User: My target is a proteophosphoglycan from Rhodospirillales, and I have a 92-residue minibinder. How does it sit on the target?

Target: MRTASARNSQIVSHPEGEPIQPPAAPANDANACAKISGTQTTRKPVDCGHLPFLIKRDGTWLYRGSPITRKPMVCLFSTILKRDEDGRYLLESPAERGFIDVEDVPFIAVELDWSGHGKTQTLCFRTNTDQCITAGPEHPIRIAHDLLTCEPTPYLHIRDGQGRFPVEARINRATYYELVALAEPGTVRGRPVLGVWSEGVFFSLGDLPAGCGKP

Starting design: DEYLQGLNKFLLEHLINKTYELKDEVEEAGKTHLTPEEVAEIDARLNRVIADLRAALRGYAQGRPIEKAELRRIFGAFSRSRRYYREALARN

Here is the predicted structure of the unmutated complex.
């Protein structure tokens, strides 16, 4: 095996199905959960309750309060991140599962690439954990407004949850400005808006002032 | 339309800052992770983007706001330069 490749894999990628912990995690809780699940080969993961992960608003992953600084490890954990029917976030491997804390959303869209124009345009986002997502009917862009300031916050659907609550990324400010540069005036329910095309869908980014965007 | 003209001017100012940030990043990466040819190619592309951005901002001072198609073209040139850079890093 190539040493450099194995070194990176060993640091980040405990084999799939390993306990959901960074290196040096306490073995007692993981061992107890594994003993409870015993000899099953097709049984559901052992429920370890709460795992001490926090995903901060800026996308930083903390384990027991300390940042997980190795990106391949964060990317590995991102592949097992799920959202349950009640909207709670969890990490779930074949062996173990547990709830985690997420301040806003677990992922941040940090780059935008695009092709085409008008209705033929395709927008592809890259997240801080290296998901590449094409915005469109299956991955819509959603704008939330702060209740106090009315400031818009754009979100991108990354994948479905186990219920109605999707796993999303927040589109960061720099990427949002690039998105706005690709935006066009349009009309939704008779209101002038600024929006973007992707995969045949027109996503509103926000209302325009009355008369704006008309000749 | 004053709103869209102001928004586009802000976007030009934002992109010029982002382009200089990328130039700095490319220079640093060129010390250890890029060939001199790769650095030269990326730098040439980013200098063209900066020239186009400066011309567009001079247009505002002369009462000629940028057209959306030109803004989109310049953003496209920046985006393709950034992609070329990412691909060059991955090769090395």

Expert: It uses two helices. On helix 1, L7, F10, L11 and H14 cover a patch formed by target Y177, V180 and A181, while Y3 lies against target L208, P209 and C212. Helix 3 adds F75 and reaches target E178, D113 and E111 with salt bridges from R82, R83 and R86, respectively. The structures and every effect on binding are computed predictions, not measurements.

User: The starting design is our template. Binder L11 touches target Y177, V180 and A181. Can I order L11→Y without worrying about losing binding?

Expert: No, predicted binding drops sharply. Tyrosine trades target V180 for E178, and binder D1 and L4 lose their hold on target C212. The ring may be too bulky for this spot.

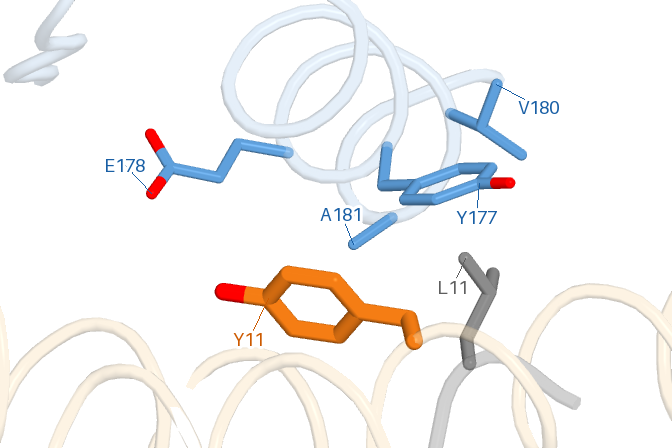
L11→Y with target Y177, E178, V180 and A181; the old side chain is gray, the new one orange and target residues blue. The close-ups each come from a single predicted structure, whose polar contacts are dashed; only those that persist from model to model count as bonds in the text.

User: Binder D1 contacts target C212 and G213, and R83 pairs with target D113. Is D1→W/R83→W beneficial, detrimental or neutral?

Expert: Strongly detrimental, by prediction. The binder shifts, with W1 against target P185 and W83 against target D113, R126 and C132. Losing the salt bridge may matter, but this candidate cannot separate the two substitutions.

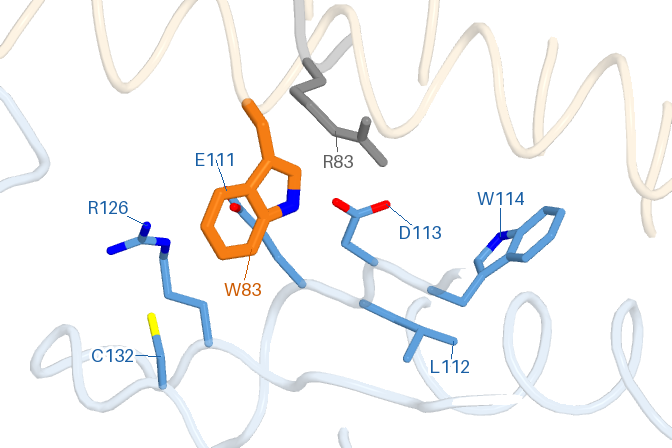
R83→W with target E111, L112, D113, W114, R126 and C132.

User: Binder L4 rests on target C212, and L11 on the patch around target V180. Briefly, how does L4→V/L11→G change binding?

Expert: It leaves predicted binding about as is. V4 only grazes target L208 and G11 target Y177, while binder K18 settles against target A174. Neither leucine seems essential, though the new contact might compensate. The template stays.

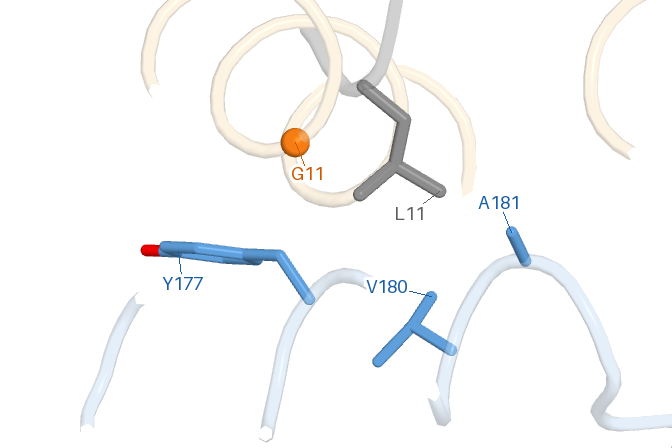
L11→G with target Y177, V180 and A181.

User: Can I safely order R83→Y alone, replacing the arginine that pairs with target D113?

Expert: No, binding is expected to fall steeply. This candidate has no reliable placement on the target, so its contacts cannot be read. Tyrosine lacks the positive charge, which suggests the salt bridge helps anchor helix 3.

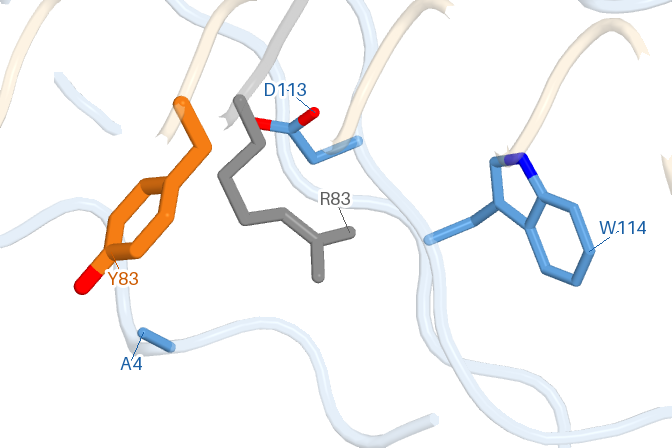
R83→Y with target A4, D113 and W114.

User: Binder H14 lies against target Y177. Choose one label for H14→L: beneficial, detrimental or neutral.

Expert: Detrimental, by a large predicted margin. How the binder docks becomes uncertain. Perhaps branched leucine cannot replace a flat ring against the target's tyrosine.

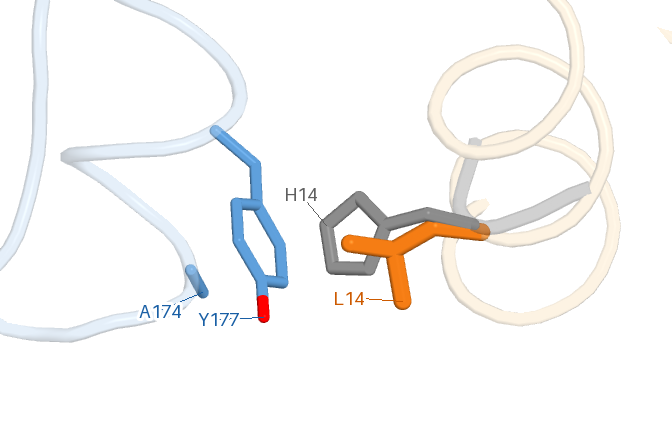
H14→L, laid onto the template's pose, with target A174 and Y177.

User: Binder N17 has no stable target contact, and K18 just brushes target A174. What does N17→D/K18→R do to binding?

Expert: It boosts predicted binding, and this candidate becomes the template. R18 presses on target A174 and forms a salt bridge with target E178, while binder F75 gains target W114. D17 stays off the interface. Arginine's long reach toward the acid is a plausible reason, but neither substitution is tested alone.

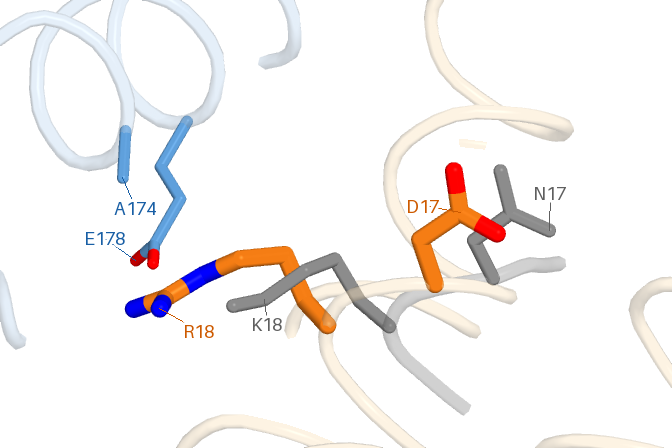
N17→D/K18→R with target A174 and E178.

User: Binder Y20 makes no lasting contact with the target. Can I order Y20→E without losing binding?

Expert: Yes, binding is predicted to improve, so E20 joins the template. It makes no lasting contact either, so the interface does not explain the gain.

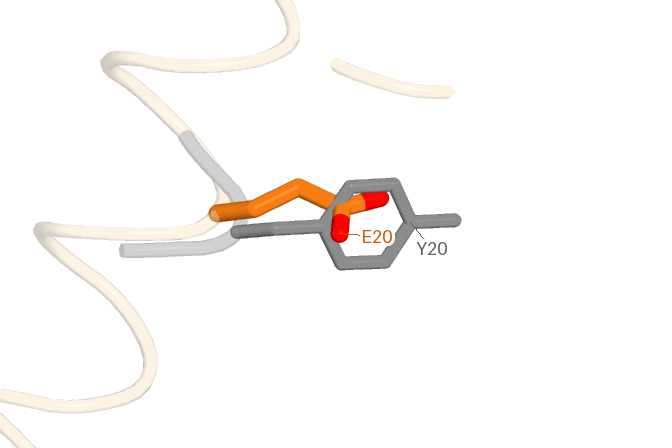
Y20→E, with no target residue close enough to draw.

User: Binder Y3 nestles against target L208, P209 and C212. Which label fits Y3→S?

Expert: Detrimental, in the prediction. Serine keeps none of those contacts, probably because it is too small and polar to cover that nonpolar stretch of loop. The template keeps Y3.

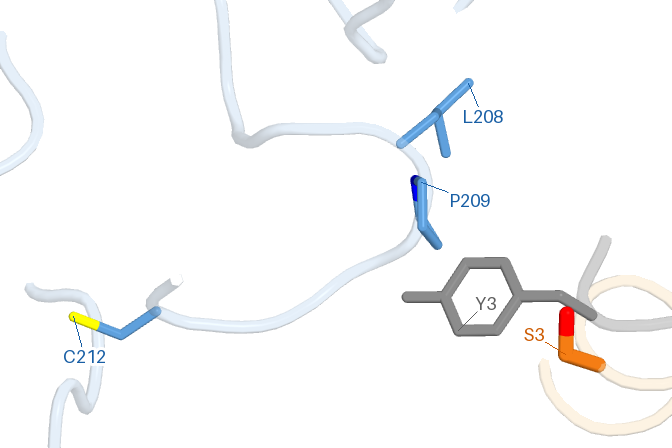
Y3→S with target L208, P209 and C212.

User: In the template, D1 now only skims target C212. How does D1→S affect binding?

Expert: Modelled binding hardly changes. Serine has no consistent target contact, and the aspartate apparently offers little to lose. D1 stays.

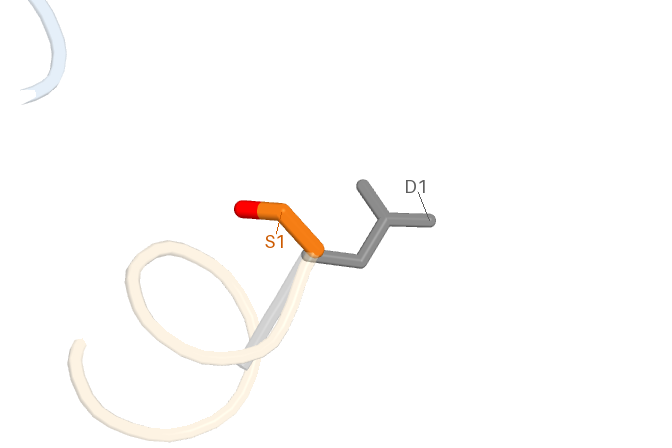
D1→S, with no target residue near enough to show.

User: Binder F75 sits among target W114, E178, A181 and L182. Can I order F75→A and keep binding?

Expert: Yes, binding is expected to hold steady. Alanine makes only slight contact with target W114 and A181. The surrounding contacts may suffice to hold helix 3, so a residue with many neighbors need not be essential. With no gain, the template retains F75.

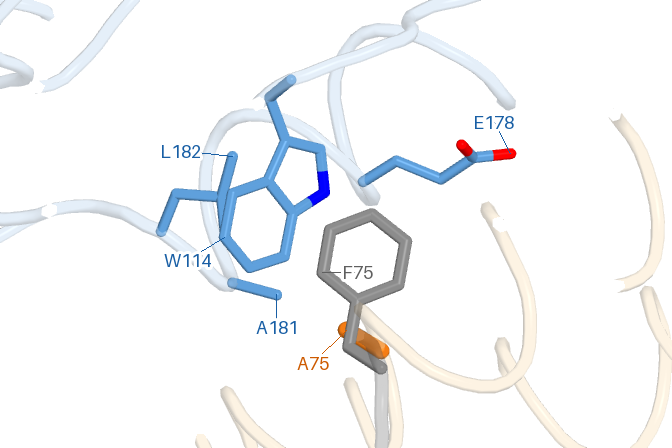
F75→A with target W114, E178, A181 and L182.

User: Binder F78 grazes target E178. R82 pairs with that glutamate, leans on target E111 and hydrogen-bonds to the backbone of target L112. Is F78→W/R82→A beneficial, detrimental or neutral?

Expert: Severely detrimental, as computed. No dependable binding arrangement emerges. Removing the arginine's polar network is a likely cause, although the larger tryptophan could also interfere.

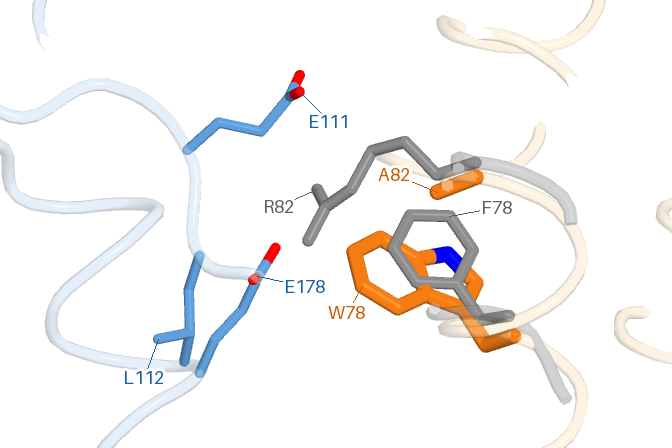
F78→W/R82→A, laid onto the template's pose, with target E111, L112 and E178.

User: Back to binder L11, against target Y177, V180 and A181. How does L11→I change binding?

Expert: It leaves predicted binding much the same, and L11 stays. Isoleucine touches the same residues, as suits a similarly sized hydrophobic side chain. Taken with the glycine and tyrosine candidates, this suggests the position tolerates lost bulk better than added bulk.

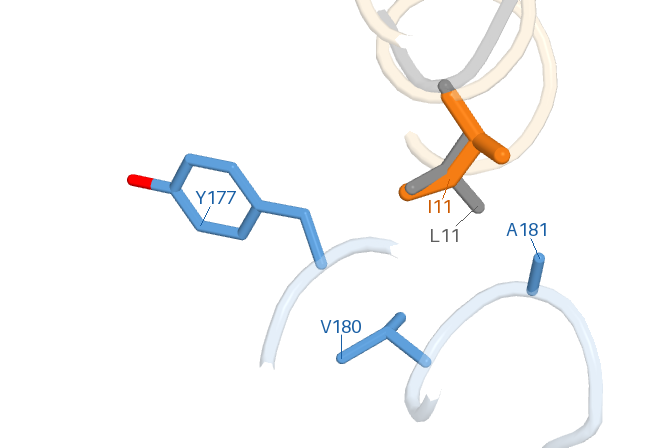
L11→I with target Y177, V180 and A181.

User: Binder R72 lies against target H117 and L182, and hydrogen-bonds to target Q121 and the backbones of target G116 and L182. Is R72→V safe to order?

Expert: Yes, predicted binding holds about level. Valine loses the hydrogen bonds and only brushes target W114, A181 and L182. Those bonds may bring little net benefit because water can satisfy the same groups. The template is unchanged.

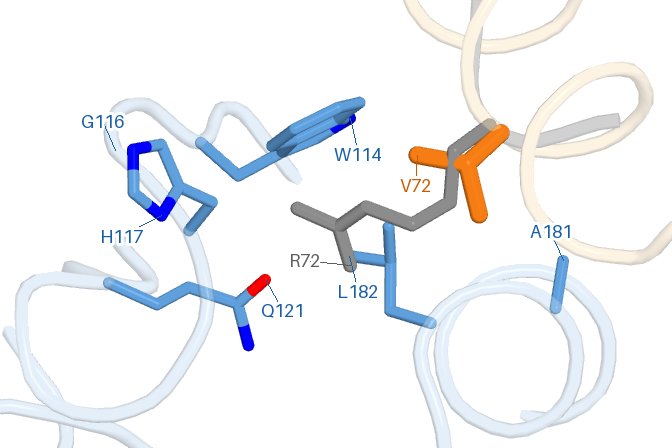
R72→V with target W114, G116, H117, Q121, A181 and L182.

User: Binder I16 has no persistent target contact. What label would you give I16→L?

Expert: Detrimental, according to the prediction, so I16 stays. Leucine is also off the interface, but binder H14 loses target A174, K68 loses its hydrogen bond to target V180, and L71 gains target A181. The different branching may subtly alter how the binder's helices sit.

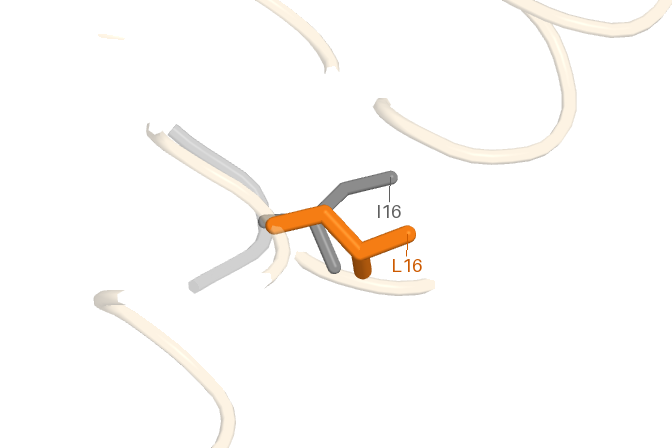
I16→L, with no target residue within drawing range.

User: Binder R82 engages target E111, L112 and E178. What does R82→H alone do to binding?

Expert: It erodes predicted binding badly. Histidine still touches target E111 but loses the backbone hydrogen bond and the salt bridge. Binder R18 also loses target A174, and K68 its bond to target V180. Shorter and mostly uncharged, histidine probably cannot link the target's strand and helix as arginine does.

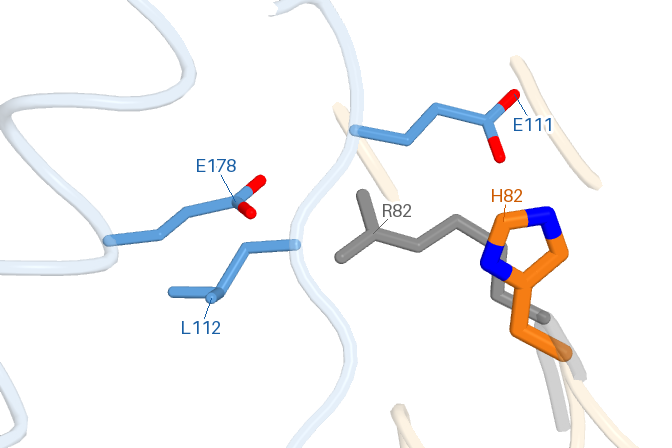
R82→H with target E111, L112 and E178.

User: In the template, H14 touches target A174 and Y177 and hydrogen-bonds to that alanine's backbone. Can I order H14→F without worrying about binding?

Expert: Yes, binding is expected to improve, and this candidate becomes the template. F14 gives up the hydrogen bond but lies against target A174, Y177 and E178, while binder L11 loses target Y177. Since leucine fares poorly at position 14, a flat aromatic ring seems to matter more than hydrophobicity alone.

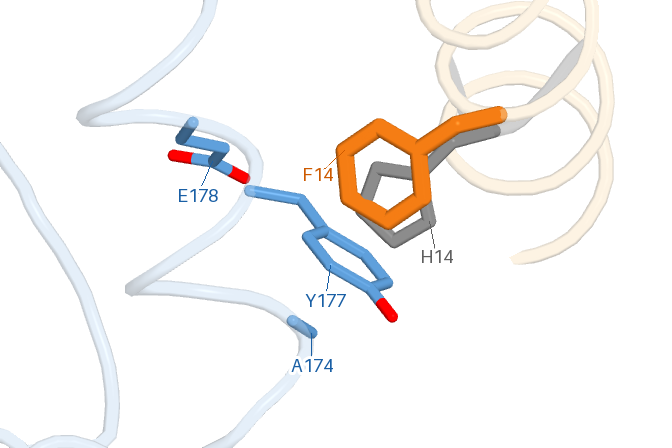
H14→F with target A174, Y177 and E178.

User: Which design is best overall?

Expert: The one carrying H14→F/N17→D/K18→R/Y20→E. Its predicted binding is far better than the starting design's, and its interface is modelled with confidence.

Final design: DEYLQGLNKFLLEFLIDRTEELKDEVEEAGKTHLTPEEVAEIDARLNRVIADLRAALRGYAQGRPIEKAELRRIFGAFSRSRRYYREALARN

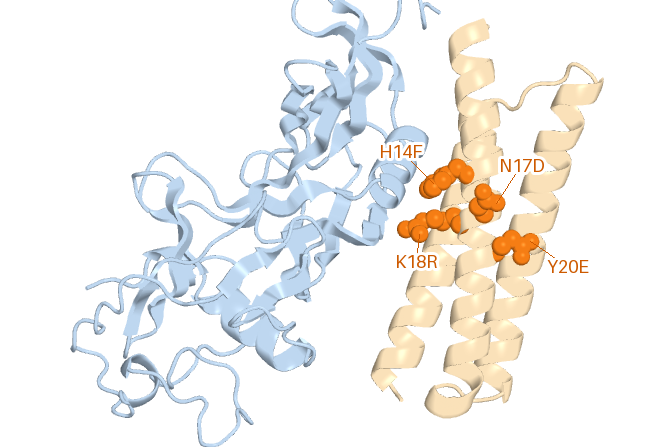
The whole final complex, with the target pale blue, the binder pale orange and side chains that differ from the start as orange spheres.

User: What does this target want from a binder?

Expert: The predictions favor arginines facing its acidic residues: R82 reaching target E178 and the backbone of target L112, and R83 pairing with target D113. They also favor aromatic rings on helix 1, with F14 against target Y177 and Y3 against target L208, P209 and C212. R18, another partner for target E178, is favored together with D17, and E20 helps for reasons the contacts do not reveal.

Binder positions 1, 4, 11, 72 and 75 accept smaller side chains in the candidates tried, though not all are trimmed at once. The predictions argue against replacing R82 or R83 with uncharged residues, removing the ring at 3 or 14, or putting tyrosine at 11. They also favor keeping isoleucine over leucine at 16, even though it lies away from the interface.